Interviewer: What surface does this antibody Fv cover on its target, a regulator of ribonuclease activity B domain-containing protein from Pseudomonadota?

The target sequence is: MLRDYSQFPDDENGGVLWGMDQDGDDLEIPREMDFSVIFPSEEGALKFATQLLRDGQKVSFAPYEGNAELPWQVQAHPFMVPTHENITGYEEELAKAAKLFGGRNDGWGCVSQCALPE

The starting Fv is: VH: QITLKESGPTLVKPTQTLTLTCTFSGFESVFSSPEVSWIRQPPGKALEWLALIKFRDGKDNNPSLKSRLTVTKDTSKNQVVLTMTNMDPVDTATYYCARDLFFGPLHYWGQGTLVTVSS VL: DIQMTQSPSSLSTSVGDRVTITCRASQGVYRLLAWYQQKPGKAPKLLIYEASKLQSGVASRFSGSGSGTDFTFTISSLQPEDVATYFCQQYYKPPWTFGQGTKLEIK

Here is the predicted structure of the unmutated complex.
């Protein structure tokens, strides 16, 4: 097994993507992503979600039980090819925007896209 | 409402360097560093994508023009700048900037600027 | 580079007719395919993205279908204001590439 560090850099996102690749996920297939942002207040979370909607970004909003100090979650759901650059760049923009409303990033995920019969 | 406008010279002599500026306004977006493409269209011909500047200053250039193109951005001025070296009459075209909000489809276009390359 | 081939190159039909334009990619682009309308002297306008999704504010007579390599753009009932050149574009892999265009006219 040979890891291409240009495709899978030695950082958290590179490690996650490498793991997905080793599990049979075809990372050239575009898919809907889930980027999580968590907030201390409902008001800040709703303002952030509203701005994403105005940008045309699909979003979801829910209470979050994973952190008592940040109990409100907004997810952004962009459709992308999940490259290291796309993911890290989108996370960076979300982090900058979330800070304006008191929030911070809480990770990302997506549904695996293996070569499965449908 | 996001708008884009191209500015720069409309006449350039062969071998000169073209510099075009895309100024964008209407920042209702939470995203401070939009992805911007440059596209050109020779009179009566197909659109040709030139370059993209991404969120983290990542860049994709059309490989046929890669050595001639530089794209930079100045988020404090809401500007993206295209520099294209060694202009030739075949580079005569309308140049557009366009905003790609999320990885590909060009939702917002400038009005375009015609650049003529002749002596 | 992924080449985009449109058919036909030009088309002349009557108001009310159904218009069909096709676009073929030289390799698979999944659903990352857009359609644009361009009127003379104007910038292109996005009509369809992700092969079949209608851009906000675009009339419902416009539609798109397909995935992979073969894509179709349809105007269900041609209107006088639809006279324009139409382009497909793939945005799966750089360089982004456009079809050569289809010039649509009314008889």
């Amino acid at each position: 097994m040979l890891r291409d560090y240009s495709q899978f850099p030695d950082d958290e996102n590179g490690g996650v993507l490498w793991g997905m690749d080793q599990d049979g996920d075809d990372l050239e297939i575009p898919r809907e992503m889930d980027f999580s942002v968590i907030f201390p207040s409902e008001e800040g979370a709703l303002k952030f979600a509203t701005q994403l909607l105005r940008d045309g970004q699909k979003v979801s909003f829910a209470p979050y039980e994973g952190n008592a100090e940040l109990p409100w979650q907004v997810q952004a759901h962009p459709f992308m090819v999940p490259t290291h650059e796309n993911i890290t760049g989108y996370e960076e923009e979300l982090a900058k925007a979330a800070k304006l409303f008191g929030g911070r990033n809480d990770g990302w995920g997506c549904v695996s896209q293996c070569a499965l019969p449908e | 409402q996001i708008t884009l406008k191209e500015s720069g010279p409309t006449l350039v002599k062969p071998t000169q360097t073209l510099t075009l500026t895309c100024t964008f306004s209407g920042f209702e977006s939470v995203f401070s560093s939009p992805e911007v493409s440059w596209i050109r269209q020779p009179p009566g011909k197909a659109l040709e994508w030139l370059a993209l500047i991404k969120f983290r200053d990542g860049k994709d250039n059309n490989p046929s023009l890669k050595s001639r193109l530089t794209v930079t951005k100045d988020t404090s001025k809401n500007q993206v700048v295209l520099t294209m070296t060694n202009m030739d009459p075949v580079d005569t075209a309308t140049y557009y900037c366009a905003r790609d909000l999320f990885f590909g489809p060009l939702h917002y276009w400038g009005q375009g600027t015609l650049v003529t390359v002749s002596s | 580079d992924i080449q985009m081939t449109q058919s036909p190159s030009s088309l002349s039909t009557s108001v009310g007719d159904r218009v069909t334009i096709t676009c073929r990619a030289s390799q698979g682009v999944y659903r990352l395919l857009a359609w644009y309308q361009q009127k003379p002297g104007k910038a292109p306008k996005l009509l369809i993205y992700e092969a079949s999704k209608l851009q906000s504010g675009v009339a419902s007579r416009f539609s798109g279908s397909g995935s992979g390599t073969d894509f179709t753009f349809t105007i269900s009932s041609l209107q006088p204001e639809d006279v324009a050149t139409y382009f497909c574009q793939q945005y799966y892999k750089p360089p982004w590439t456009f079809g050569q265009g289809t010039k649509l006219e009314i008889k």

Designer: It covers helices that mix hydrophobic and acidic side chains, along with neighbouring loops. All structures and outcomes here are computed predictions, not measurements. H: and L: mark the binder's heavy and light chains, target residues have no prefix, and numbering is sequential along each chain.

Interviewer: How does H:Val30→Ile + H:Lys54→Tyr + H:Phe102→Gln fare?

Designer: It ranks far lower than the start. The mutations remove the lysine that pairs with Glu85 and the ring lying against Asp55, Gly56 and Gln57. The new complex cannot be modelled reliably, so the cause is uncertain.

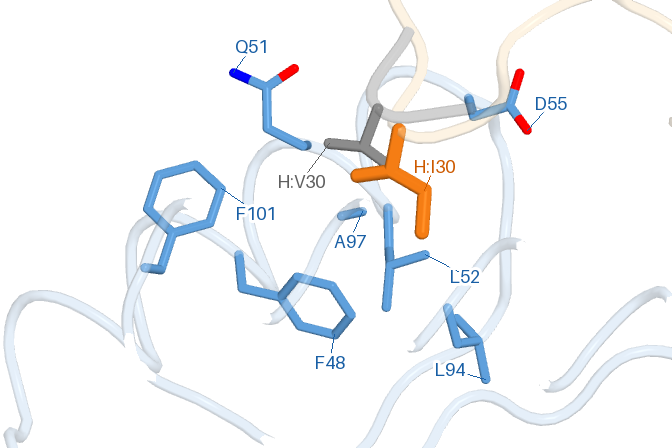
H:Val30→Ile near Phe48, Gln51 and Ala97, with the old side chain gray, the new one orange and target residues blue. Dashes in these pictures mark polar contacts in a single prediction; only those that persist from model to model count as bonds in the text.

Interviewer: What about H:Ser29→Arg + H:Phe55→Gly + L:Tyr92→Arg?

Designer: The predicted effect is strongly negative. Originally, H:Ser29 hydrogen-bonds to Asp55, H:Phe55 rests on Gly89, Tyr90 and Glu93, and L:Tyr92 hydrogen-bonds to Glu28 and touches Val81. With no dependable placement for this candidate, no single loss can be blamed.

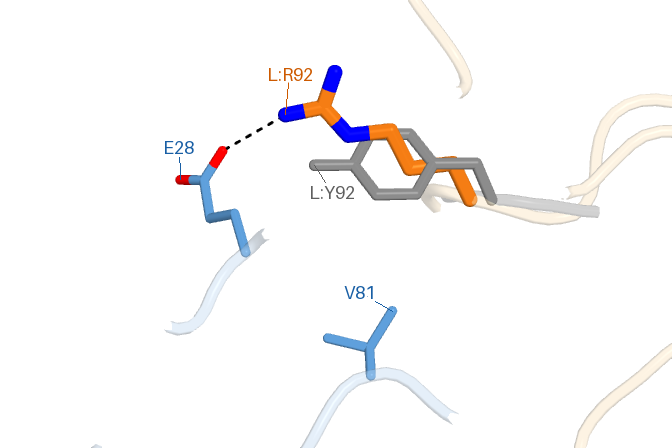
L:Tyr92→Arg beside Glu28 and Val81.

Interviewer: And H:Val30→Ile alone?

Designer: It ranks about level, so the start remains the parent sequence. Like valine, this CDR-H1 isoleucine touches Gln51 and Ala97 and makes a backbone hydrogen bond to Asp55. The longer side chain also reaches Phe48, without evident benefit.

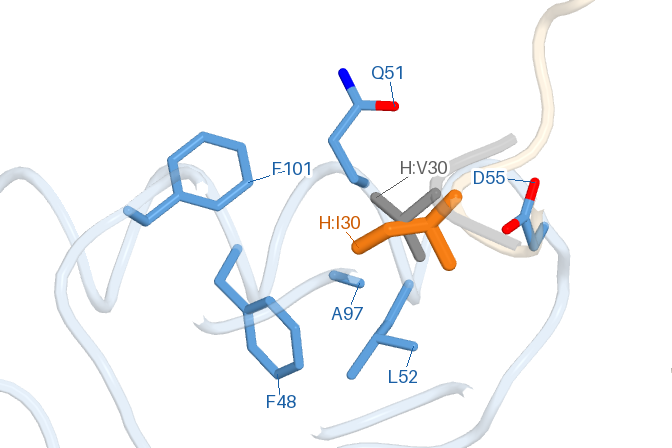
H:Val30→Ile with Phe48, Gln51, Asp55 and Ala97.

Interviewer: What happens with H:Val30→Ile + H:Phe55→Pro + H:Gly58→Ser?

Designer: This combination is expected to help and becomes the parent sequence. Isoleucine adds hydrophobic contact with Phe48 and Leu52. In CDR-H2, proline gives up the ring's packing and only grazes Glu93, while serine, like glycine, skims Glu85. H:Arg56 takes over the Glu85 salt bridge from H:Lys54, and H:Ser33 gains a hydrogen bond to Lys96. Since isoleucine alone is neutral, the gain probably needs at least one CDR-H2 mutation.

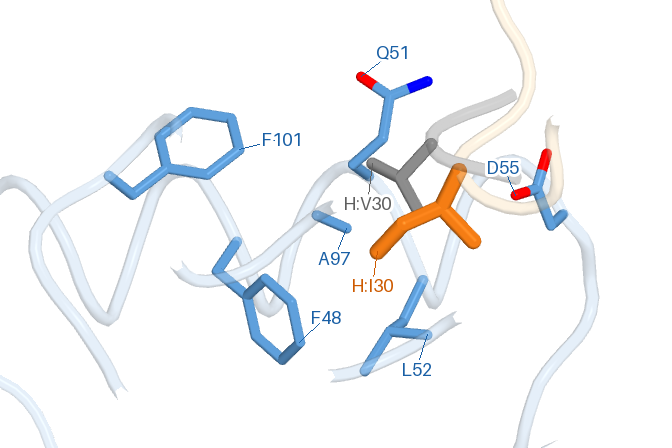
H:Val30→Ile among Phe48, Gln51, Leu52 and Ala97.

Interviewer: How about H:Ser29→Lys + H:Ile30→Ser + H:Ser33→Phe?

Designer: That candidate ranks lower. Lysine loses the hydrogen bond to Asp55, and serine trades isoleucine's packing for a faint touch on Gln51. Phenylalanine finds Tyr90, but that position's hydrogen bonds to Glu93 and Lys96 disappear. Together, the mutations seem to loosen CDR-H1's modelled hold.

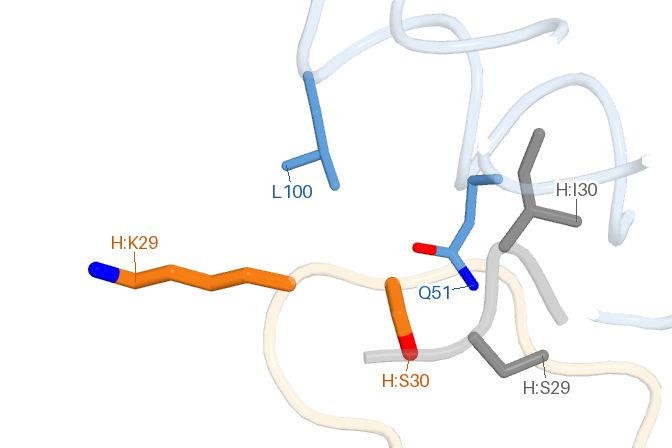
H:Ser29→Lys + H:Ile30→Ser near Gln51 and Leu100, with the old binder overlaid on the new pose.

Interviewer: What does H:Leu101→Ile do in CDR-H3?

Designer: The predicted effect is neutral, and leucine stays. Either isomer lies against Asp55, and a new hydrogen bond from H:Ser58 to Glu85 brings no clear advantage.

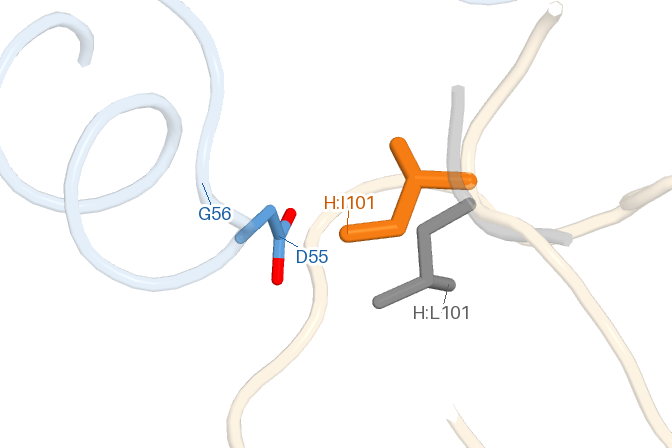
H:Leu101→Ile beside Asp55 and Gly56.

Interviewer: And H:Phe31→Glu in CDR-H1?

Designer: It is expected to hurt badly. The ring sits against Tyr90 and Glu93, whereas glutamate only brushes Lys96. The binder shifts, and H:Ile30 comes away from Phe48, Gln51 and Leu52. Losing the ring while bringing negative charge near Glu93 probably unseats the loop.

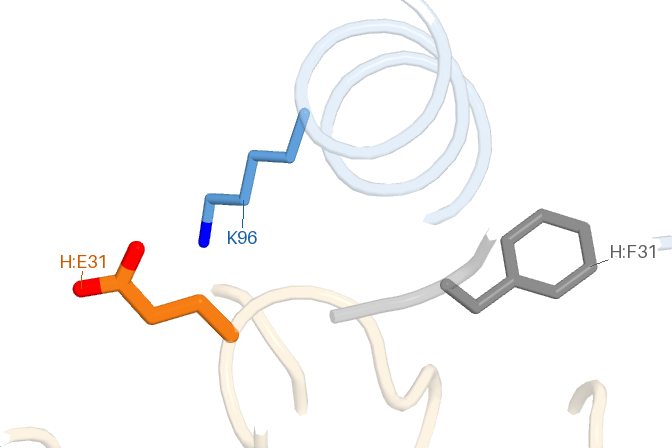
H:Phe31→Glu near Lys96, with the old binder overlaid on the new pose.

Interviewer: Where does H:His107→Ser rank?

Designer: About level with the parent sequence, so it is not kept. Neither side chain at this CDR-H3 position makes lasting contact with the target.

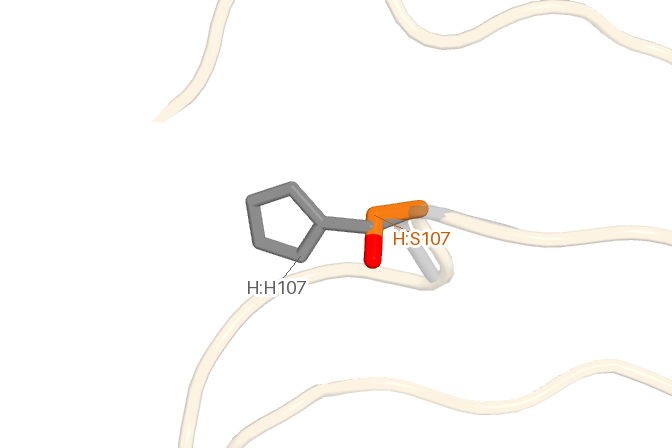
H:His107→Ser, with no target residue close enough to draw.

Interviewer: What about H:Leu101→Asn?

Designer: Little change is predicted, and the parent sequence stands. Asparagine replaces packing against Asp55 with a hydrogen bond to its backbone, while the Glu85 salt bridge moves back to H:Lys54. The position appears to accept both polar and hydrophobic side chains of this size.

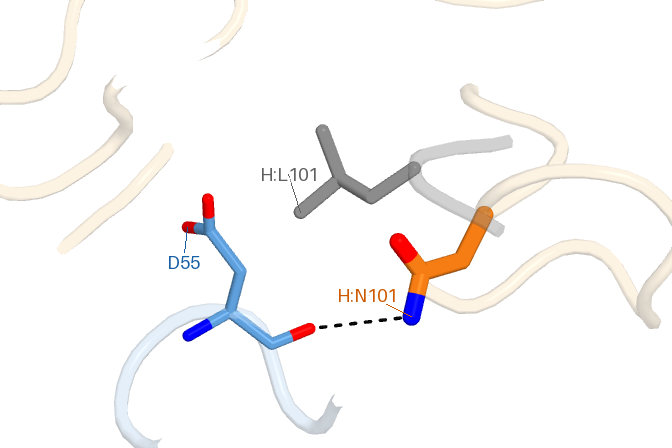
H:Leu101→Asn beside Asp55.

Interviewer: How does H:Pro55→Phe + H:Lys59→Thr + L:Arg31→Ser compare?

Designer: It ranks higher and is carried forward. The restored ring covers Gly89, Tyr90 and Glu93, where glycine's lack of a side chain plausibly lets it lie close to the helix. Neither residue at H:59 steadily engages the target, and the CDR-L1 serine surrenders most of arginine's contact with Phe79. Elsewhere, H:Ser58 gains a hydrogen bond to Glu85 and H:Ser33 loses its bond to Lys96. The ring may contribute, but its effect is not isolated.

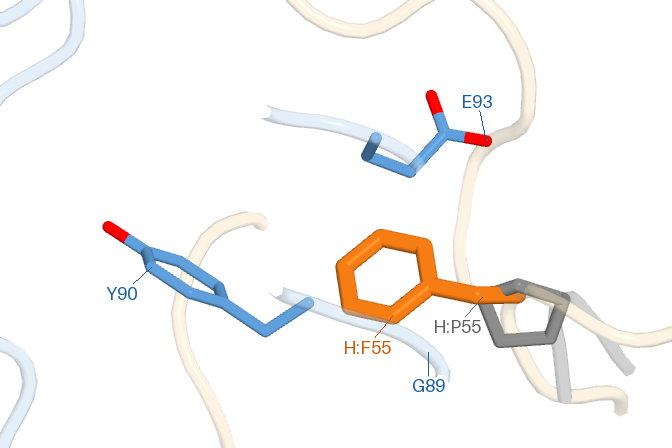
H:Pro55→Phe with Gly89, Tyr90 and Glu93.

Interviewer: What comes of H:Phe31→Leu + H:Arg56→Lys + L:Leu32→Ala?

Designer: The predicted effect is negative. Leucine touches Leu52 and Glu93 but misses the ring's partners Tyr90 and Leu94. Lysine keeps the Glu92 salt bridge without arginine's packing along Thr88, Gly89 and Glu92, and alanine no longer reaches Pro30 or Phe79. Each replacement is smaller, so thinner packing is a likely explanation.

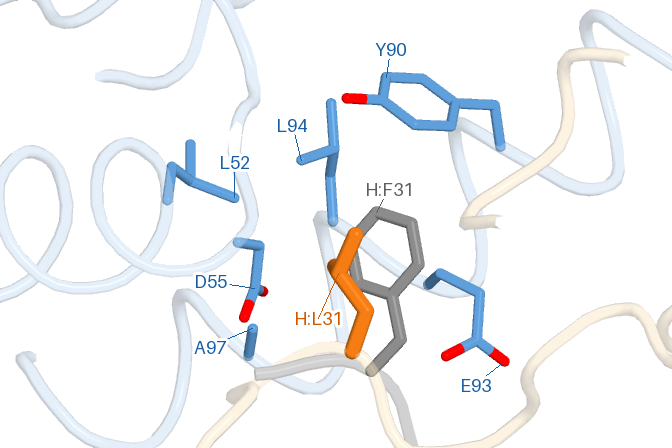
H:Phe31→Leu among Leu52, Tyr90, Glu93 and Leu94.

Interviewer: And H:Glu35→Arg?

Designer: This CDR-H1 mutation is expected to help and joins the parent sequence. Glutamate has no lasting target contact and arginine only grazes Asn86, so contacts explain little. Reversing the charge may suit an acidic surface bearing Glu85, Glu92 and Glu93.

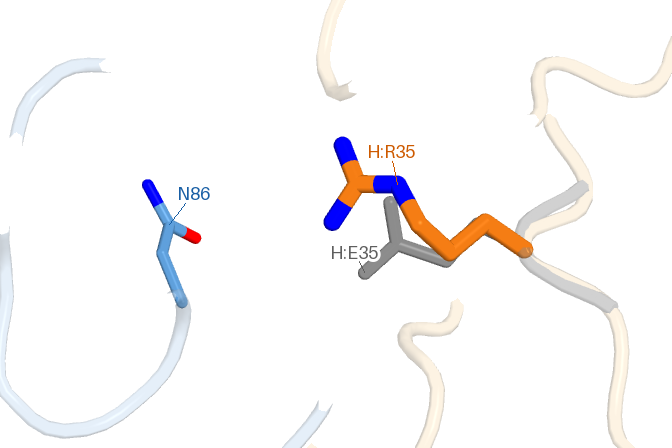
H:Glu35→Arg near Asn86.

Interviewer: What does L:Tyr49→His do?

Designer: It leaves the ranking about unchanged and is not adopted. This framework position has no consistent target contact with either ring.

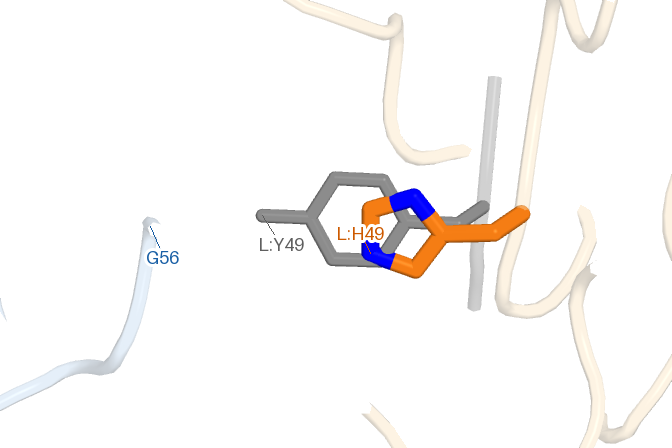
L:Tyr49→His near Gly56.

Interviewer: How about H:Ile30→Lys + H:Phe31→Val + L:Tyr30→Pro?

Designer: That candidate ranks far lower. The heavy-chain pair loses its packing across Phe48, Gln51, Leu52, Tyr90, Leu94 and Ala97, and both replacements merely brush Glu93. In CDR-L1, proline keeps contact with the target's Pro30 but loses Ile29. The lost hydrophobic fit probably matters, though the mutations' shares cannot be separated.

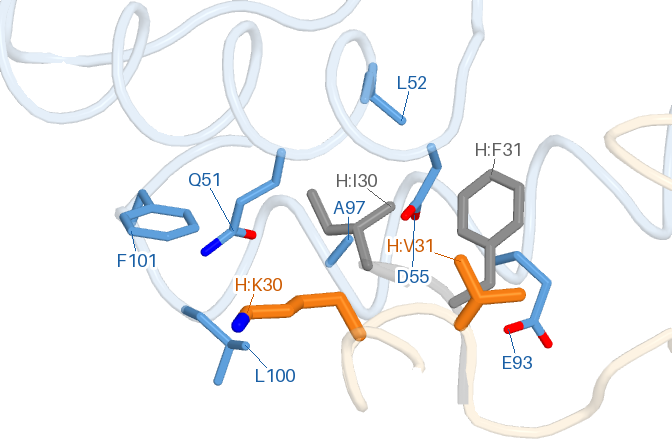
H:Ile30→Lys + H:Phe31→Val with Gln51, Leu52, Glu93 and Ala97.

Interviewer: Which candidate ranks highest overall?

Designer: The one that differs from the start by H:Val30→Ile + H:Glu35→Arg + H:Gly58→Ser + H:Lys59→Thr + L:Arg31→Ser. It ranks far higher than the start, with a confidently predicted interface.

Its sequence is: VH: QITLKESGPTLVKPTQTLTLTCTFSGFESIFSSPRVSWIRQPPGKALEWLALIKFRDSTDNNPSLKSRLTVTKDTSKNQVVLTMTNMDPVDTATYYCARDLFFGPLHYWGQGTLVTVSS VL: DIQMTQSPSSLSTSVGDRVTITCRASQGVYSLLAWYQQKPGKAPKLLIYEASKLQSGVASRFSGSGSGTDFTFTISSLQPEDVATYFCQQYYKPPWTFGQGTKLEIK

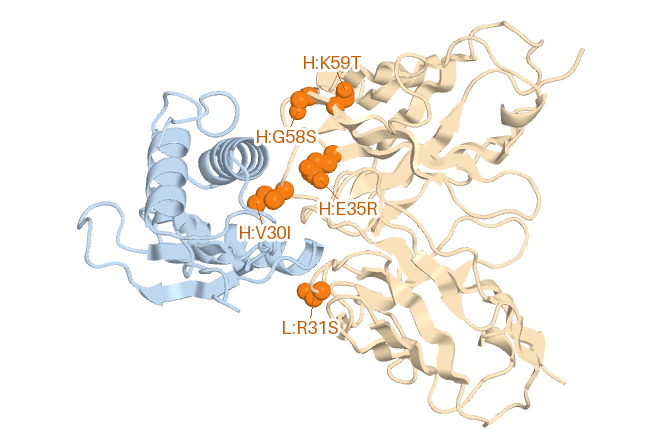
The whole final complex, with the target pale blue, the binder pale orange and side chains that differ from the start as orange spheres.

Interviewer: So what does this target want from a binder?

Designer: The predictions favor a hydrophobic CDR-H1 against the helices: isoleucine or valine at H:30 and phenylalanine at H:31, flanked by hydrogen bonds to Asp55 and Glu93. They prefer arginine to glutamate at H:35. The highest-ranked candidate also has H:Arg56 pairing with Glu85 and Glu92, and H:Phe55 over Gly89, although proline there appears in an improved candidate too.

H:Phe102 covers Asp55 through Gln57, and H:Phe103 meets Met80, Asn86 and Tyr90. L:Tyr30, L:Leu32 and L:Tyr92 supply bulky side chains for the target's loops. None of these is varied alone, so their importance is less certain, while H:101, H:107 and L:49 tolerate the substitutions tried.

Above all, the predictions argue against glutamate at H:31, and against combinations that make the CDR-H1 hydrophobic pair smaller or more polar, or that strip several packing side chains at once.